Binder side chains at a helical surface of a Micrarchaeota deaminase

The binder covers a surface of a deaminase from Candidatus Micrarchaeota formed by two helices and the loop leading into the first. Charged and aliphatic side chains lie close together there, facing the strands and loops of a 63-residue minibinder.

Target sequence: MKPIGPYSRYVKKGGFIFISGQLGVDDEGRAVGNIELQTRKAIENLIAVIKEAGGRVEDTVKVTVYLRDMRDFNAMNIVYSEYFKKDPPARTTVGVAELPKGALIEIDAMVKV

Starting binder sequence: EISLDDFEYVFKTEEYKYYYSKKLQASLAKEVDDDNNEYIYYKFIRDDDGYVISPEKTVVKLN

Folding the sequences together gives this model.
């Protein structure tokens, strides 16, 4: 979970927590598995950082999802729905050319404190 | 035929250990602290254009 550059894992300011982008990577930092497992791991990593920062998952107000391939949108959405059920945050989903470590998905969040 | 030998451990959560098969393009989930040989098999079904249309999710017994 160590950043790959000069940025923070999260920043708390103005009553919000801003969570840096999370990848579905294993303990060795490798993006392993398919879109299901990478989505699941990325969200688990996101939740871990939210809790580390003193926030609650249910107080998430905005999520941005970055996909290498928009054909994975339904797969991402199915897994995502397991974690964000009641009163889900606002969400943006976009297709991107590349992600770090060859990942299929990256996810960040903004949490109200 | 699904064989546990085709899967590698990837990560775990508080509830599940997850395994992946590149060959099968599928995952297995095993409940943490469960002593049986039951796994949740999970694979996305795609149409001819590569879009995901549904999951296949079932409980399987593996050794």
């Amino acid at each position: 979970m160590k950043p790959i550059g000069p940025y923070s894992r999260y920043v708390k300011k103005g009553g919000f927590i801003f969570i840096s982008g999370q990848l579905g990577v294993d303990d060795e930092g490798r993006a392993v598995g398919n879109i299901e497992l990478q989505t699941r791991k990325a969200i688990e990593n996101l939740i871990a950082v939210i809790k580390e920062a003193g926030g609650r998952v249910e107080d998430t107000v905005k999520v941005t999802v970055y996909l290498r391939d928009m054909r994975d949108f339904n797969a991402m959405n199915i897994v995502y729905s397991e974690y964000f059920k009641k009163d889900p945050p606002a969400r943006t989903t976009v297709g991107v050319a590349e992600l770090p470590k060859g990942a299929l998905i990256e996810i960040d969040a903004m949490v109200k404190v | 035929e699904i064989s546990l030998d085709d899967f590698e451990y990837v990560f775990k959560t508080e509830e599940y250990k997850y395994y992946y098969s590149k060959k099968l393009q599928a995952s297995l989930a095993k409940e943490v602290d469960d002593d049986n040989n039951e796994y949740i098999y999970y694979k996305f079904i795609r149409d001819d254009d590569g879009y995901v249309i549904s999951p296949e999710k079932t409980v399987v017994k593996l050794n």

All structures here are model-generated, and the effects on binding are computed from them rather than measured. Each candidate changes the binder and is compared with the baseline, the best design up to that point.

1. The first candidate carries S27->G in the third strand, where serine hydrogen-bonds to target E36 and rests against L37. Per the model, the change probably impairs recognition of the target severely. Glycine keeps no steady contact. It lacks the hydroxyl that suits a carboxylate, and its flexibility may also loosen the strand.

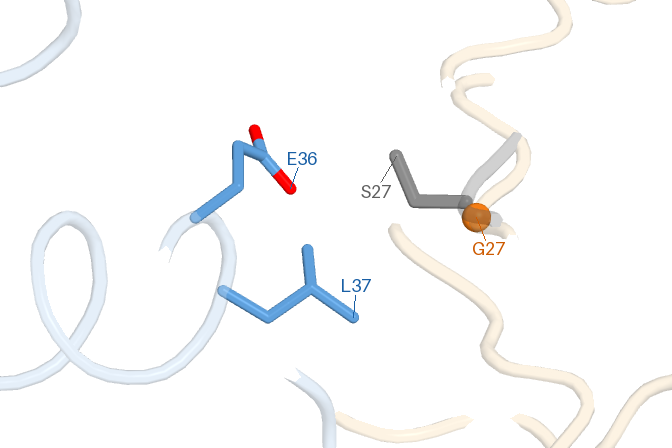
S27->G beside target E36 and L37, with the old side chain gray, the new residue orange and the target's residues blue. Throughout, dashed lines are the polar contacts of just the one model drawn; the description keeps to bonds found in a majority of the models.

2. Y18->R and Y42->P together replace a second-strand ring lying on target L37 and R40 and a fourth-strand ring lying on E36. The pair likely makes a far looser binder than the baseline. The model cannot place this candidate with confidence. Arginine could be repelled by target R40 and proline could disrupt the sheet, but their effects cannot be separated.

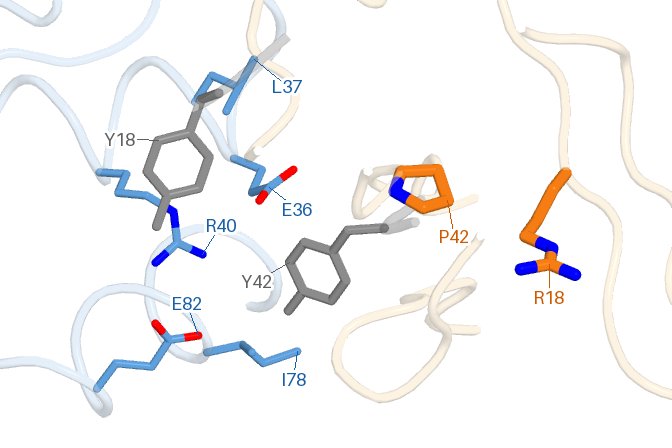
Y18->R and Y42->P, overlaid on the earlier pose, with target E36, L37, R40, I78 and E82.

3. Y51->E removes a loop tyrosine that leans on target R71, while P55->E removes a fifth-strand proline touching target I78. The predicted verdict is greatly reduced binding. Binder E51 hydrogen-bonds to target N74, and binder E55 pairs with target R40 but sits close to the acidic E36 and E82. The salt bridge from binder R46 to target D72 also disappears. Charge repulsion and lost packing may both contribute.

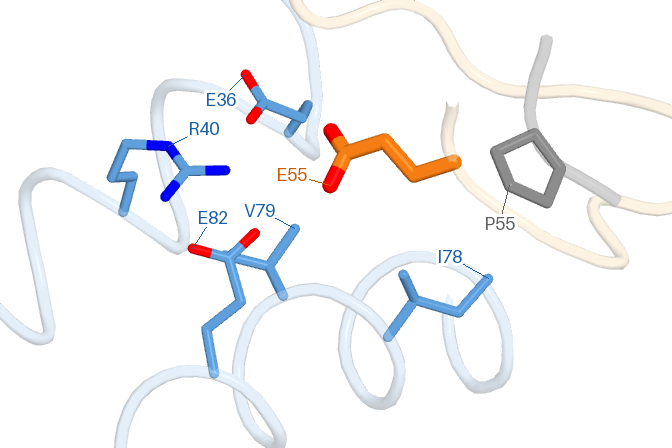
P55->E among target E36, R40, I78, V79 and E82.

4. A26->Y alters a third-strand position without steady target contact. It comes with V52->T, at a loop valine that packs against target N74 and A75 and makes backbone hydrogen bonds to R71 and N74. The computed bottom line is much poorer binding. Binder Y26 finds no steady partner, and T52 only grazes the valine's former neighbors. A polar group may unseat this loop, although the tyrosine could share responsibility.

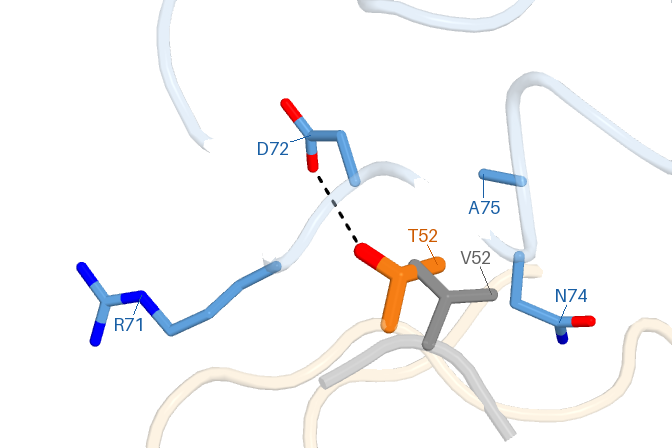
V52->T near target R71, D72, N74 and A75.

5. P55->H puts an imidazole ring where proline meets target I78. I would call its predicted effect on binding neutral, and the baseline stays. Histidine also packs against I78, but binder F44 loses its contact with that residue, so one contact may simply offset the other.

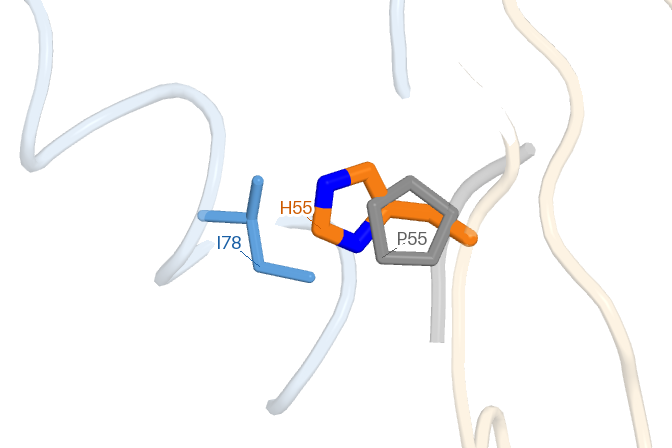
P55->H next to target I78.

6. Q25->N shortens a third-strand amide that only brushes target N34, and Y42->R replaces the ring on target E36. Placed in the baseline, the pair shifts predicted binding favorably, and both changes are carried forward. Binder N25 hydrogen-bonds to target N34, while binder R42 forms salt bridges with target E36 and E82 despite the nearby positive R40. Binder Y18 also gains a hydrogen bond to R40. Better polar complementarity plausibly explains the gain, though neither change can be credited alone.

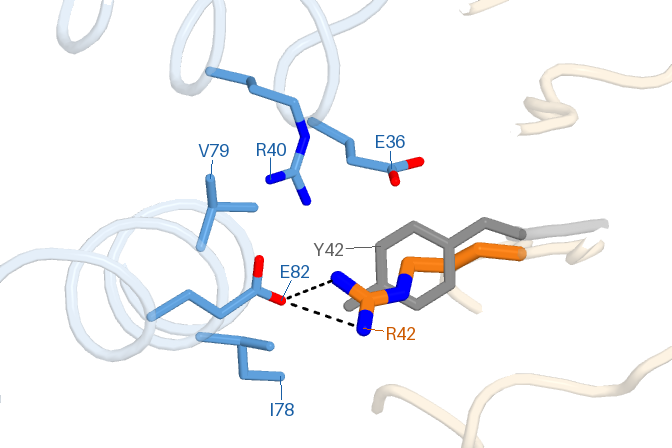
Y42->R with target E36, R40, I78, V79 and E82.

7. S27->N enlarges the serine that contacts target E36 and L37. According to the model, this probably impairs recognition. Asparagine keeps both contacts and adds a hydrogen bond to target N34, but binder N25 loses its own bond there. The two amides may compete, which suggests that serine's small size matters alongside its polarity.

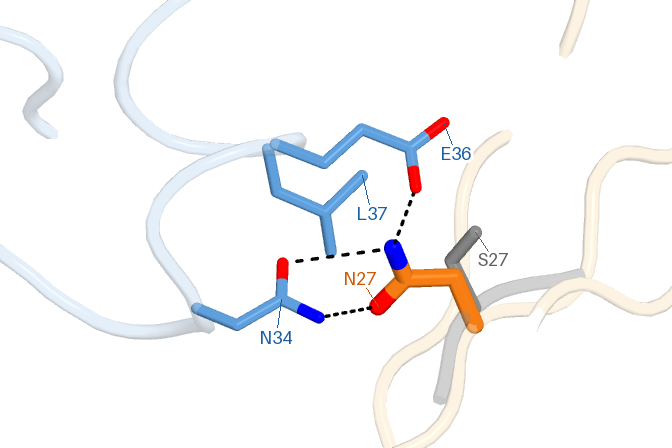
S27->N beside target N34, E36 and L37.

8. F44->A removes a fourth-strand ring that lies against target E36 and A75. The change likely makes the binder much looser than the baseline. Alanine scarcely reaches E36 and no longer meets A75. The ring probably fills space between the two helices that a methyl group leaves empty.

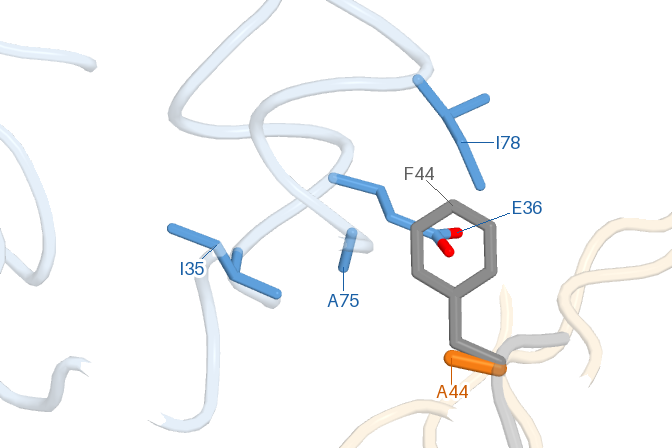
F44->A with target I35, E36, A75 and I78.

9. Y20->I replaces a second-strand tyrosine covering target G33, N34 and L37. The model's verdict is reduced binding. Isoleucine touches the same residues, but the bond from binder N25 to target N34 is lost, and binder V10 displaces F11 on target V32. A flat ring may fit this glycine-containing loop better than a branched chain does.

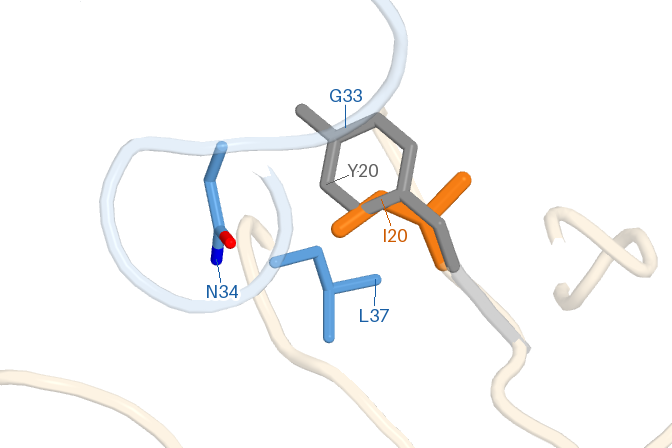
Y20->I against target G33, N34 and L37.

10. P55->H returns in a baseline containing N25 and R42, where the proline has no steady target contact. The bottom line is improved predicted binding, and this candidate becomes the baseline. Histidine reaches target I78 with no loss elsewhere. It apparently adds a contact here, whereas in candidate 5 it replaced one, showing how a change can depend on its background.

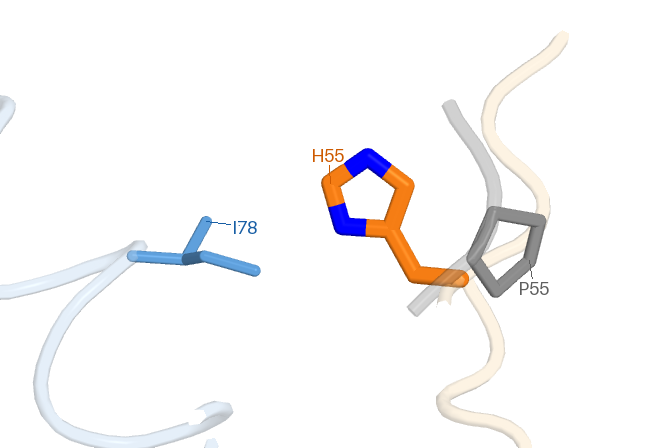
P55->H and target I78.

11. Y51->D substitutes a short acid for the loop ring on target R71. I would call it a loss for predicted binding. Aspartate hardly contacts the arginine, and neighboring binder V52 loses its backbone bond to target R71 and its packing on A75. Opposite charge seems a poor substitute for a broad surface along the arginine, consistent with the glutamate in candidate 3.

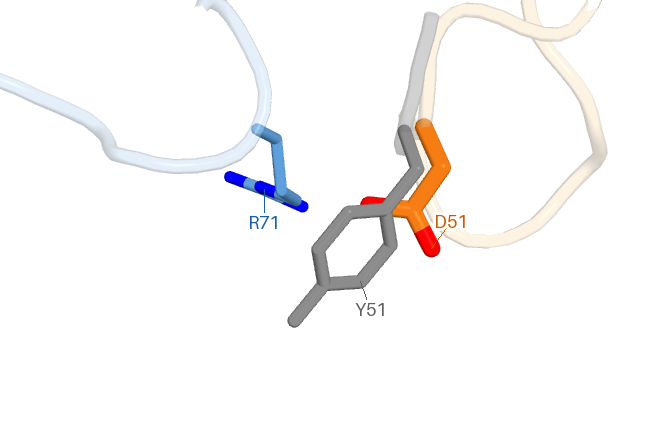
Y51->D beside target R71.

12. D49->A trims a loop residue whose backbone hydrogen-bonds to target R71. In the baseline, this leaves predicted binding about where it was, and the change is not adopted. Alanine preserves the bond, as expected for an interaction that does not use the side chain.

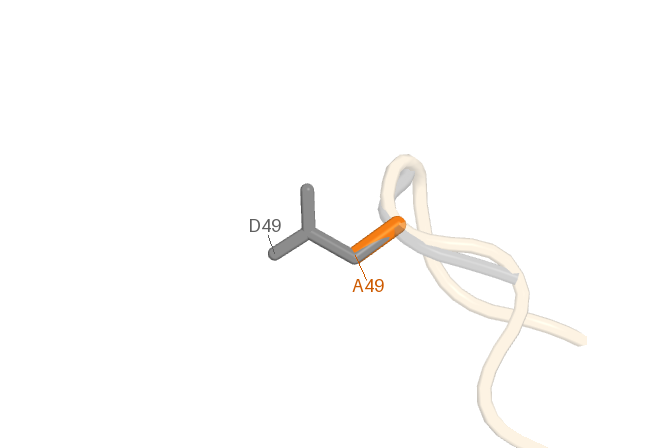
D49->A, with no target residue near enough to be drawn.

13. V10->Y enlarges a first-strand residue that lightly touches target V32 and L37. Per the model, it probably weakens recognition. Tyrosine spreads over target V25, D26, V32, G33 and L37 and makes hydrogen bonds with the backbone of G24, D27 and G33. However, binder F11 comes off target V32 and L37, and binder Y18 loses its bond to target R40. The displaced contacts are apparently worth more than the new ones.

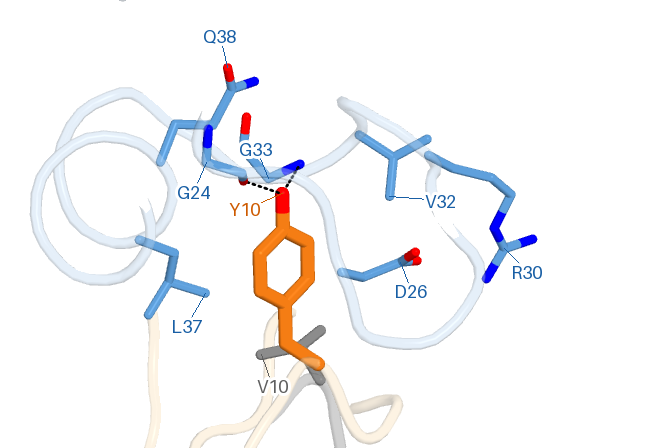
V10->Y with target G24, D26, R30, V32, G33, L37 and Q38.

14. Y18->D replaces the ring that packs against target L37 and R40 and hydrogen-bonds to R40. This likely gives a much looser binder than the baseline. No reliable pose emerges, so its contacts are unknown. Candidate 2 also lost its pose with a charge here, suggesting that covering the leucine matters more than offering the arginine a counter-charge.

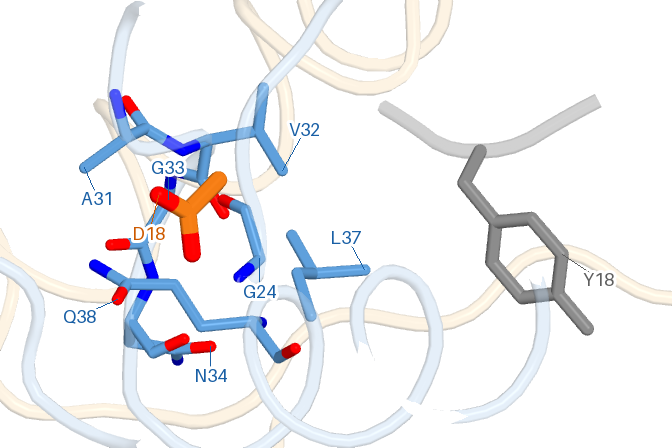
Y18->D, overlaid on the earlier pose, with target G24, A31, V32, G33, N34, L37 and Q38.

15. A26->S adds a hydroxyl to a residue that now just brushes target N34. The computed verdict is essentially unchanged binding, and alanine is retained. Serine remains equally peripheral, so its hydroxyl probably has little to engage.

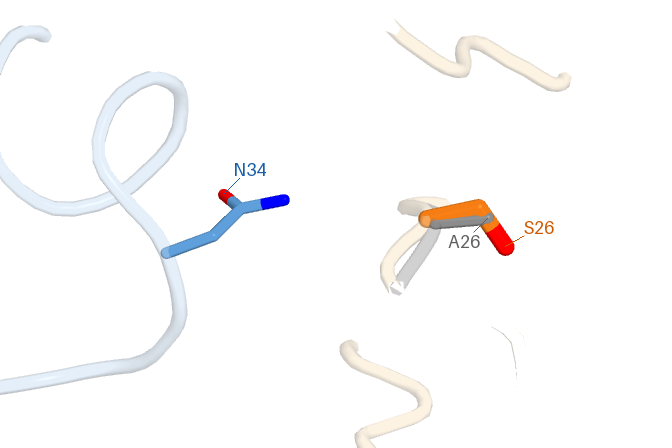
A26->S near target N34.

16. T13->V exchanges a hydroxyl for a methyl group in a loop residue resting on target E44. The bottom line from the model is poorer binding. Valine still touches E44, but binder E14 now lies near that like charge. Binder F11 also slips off target V32 and R40, and binder Y18 loses its bond to R40. Threonine may help to position this edge of the binder.

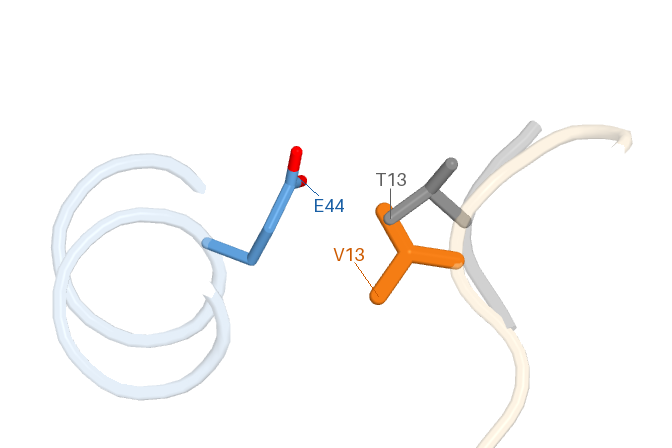
T13->V against target E44.

17. S27->N is repeated with H55 present, again replacing the serine on target E36 and L37. I would call it a heavy loss for predicted binding. Asparagine hydrogen-bonds to target N34 and E36 and packs against E36 and L37, while binder Y20 loses contact with L37. Crowding is again plausible, though the contacts do not fully explain the larger penalty.

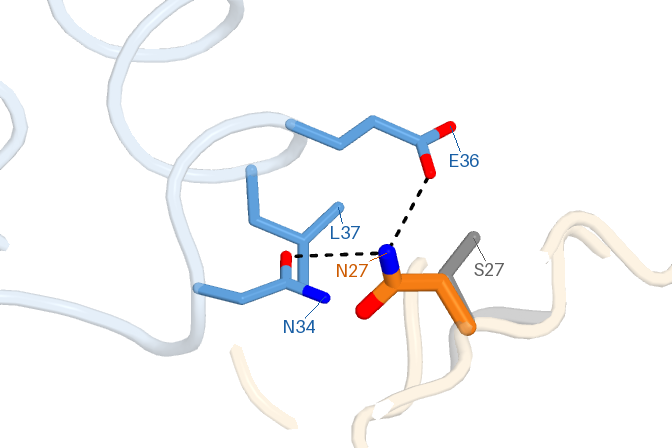
S27->N among target N34, E36 and L37.

18. G50->A adds a methyl group to a loop glycine at the margin of target R71. Introduced into the baseline, it shifts predicted binding unfavorably. Alanine makes no steady contact, and binder D49 and V52 lose their backbone bonds to R71. Binder R46 approaches that like charge, and binder R42 loses its salt bridge to target E36. Glycine probably permits a turn that alanine strains.

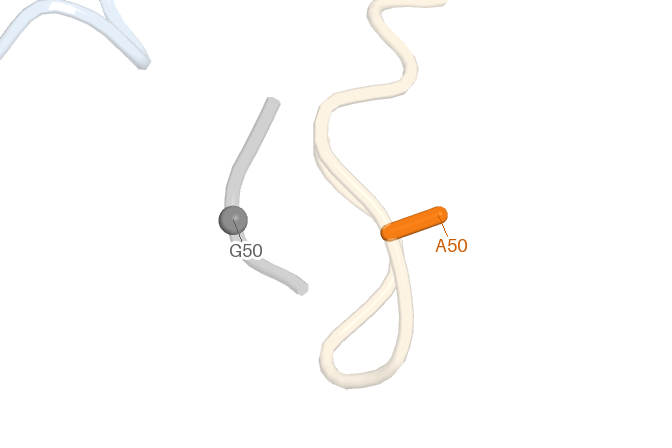
G50->A, with the old binder overlaid on the new pose and no target residue near enough to be drawn.

19. V52->I lengthens the loop valine that sits on target N74 and A75 and bonds through its backbone to R71 and N74. The model indicates that recognition is probably severely impaired. The pose shifts, leaving isoleucine against target N34 and A75 without those backbone bonds. Together with the threonine in candidate 4, this suggests a site sensitive to both size and polarity.

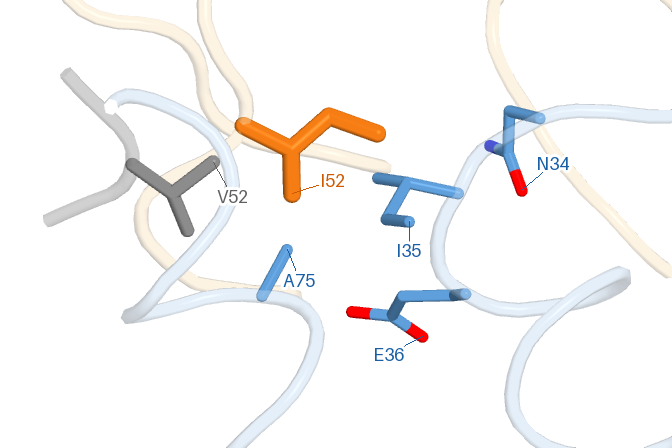
V52->I, with the old binder overlaid on the new pose, near target N34, I35, E36 and A75.

The best design is candidate 10, which combines Q25->N, Y42->R and P55->H. Its modelled interface is confident, and it is predicted to bind far better than the starting design.

Final binder sequence: EISLDDFEYVFKTEEYKYYYSKKLNASLAKEVDDDNNEYIYRKFIRDDDGYVISHEKTVVKLN

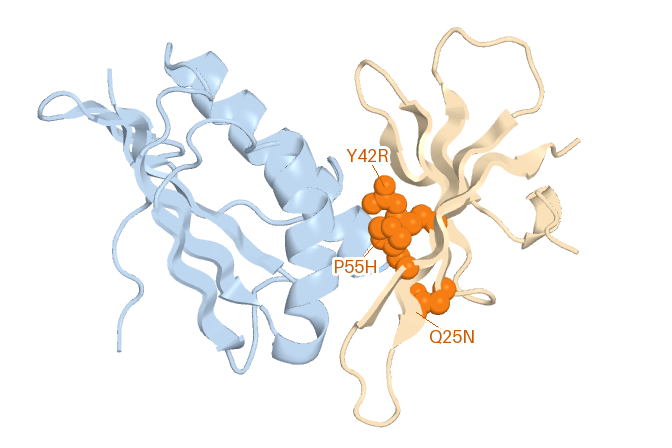
The final complex, with the target pale blue, the binder pale orange and side chains that differ from the start as orange spheres.

For this target, the predictions favor aromatic cover at binder F11, Y18 and Y20 around target L37, with F44 spanning target E36, A75 and I78. They favor a small hydroxyl at binder 27 facing target E36, and threonine at binder 13 beside target E44. Binder N25 and R42 are favored as a pair, supplying an amide for target N34 and a positive charge for E36 and E82. In that setting, histidine at binder 55 adds contact with target I78.

Along target R71 to A75, the models prefer glycine, tyrosine and valine at binder 50 to 52, which preserve the loop's backbone hydrogen bonds, while binder R46 pairs with target D72. Binder 26 tolerates serine and 49 tolerates alanine. The predictions argue against acids at binder 18 or 51, loss of the rings at 20 or 44, and added bulk at 10, 27, 50 or 52, even where a larger residue makes new contacts.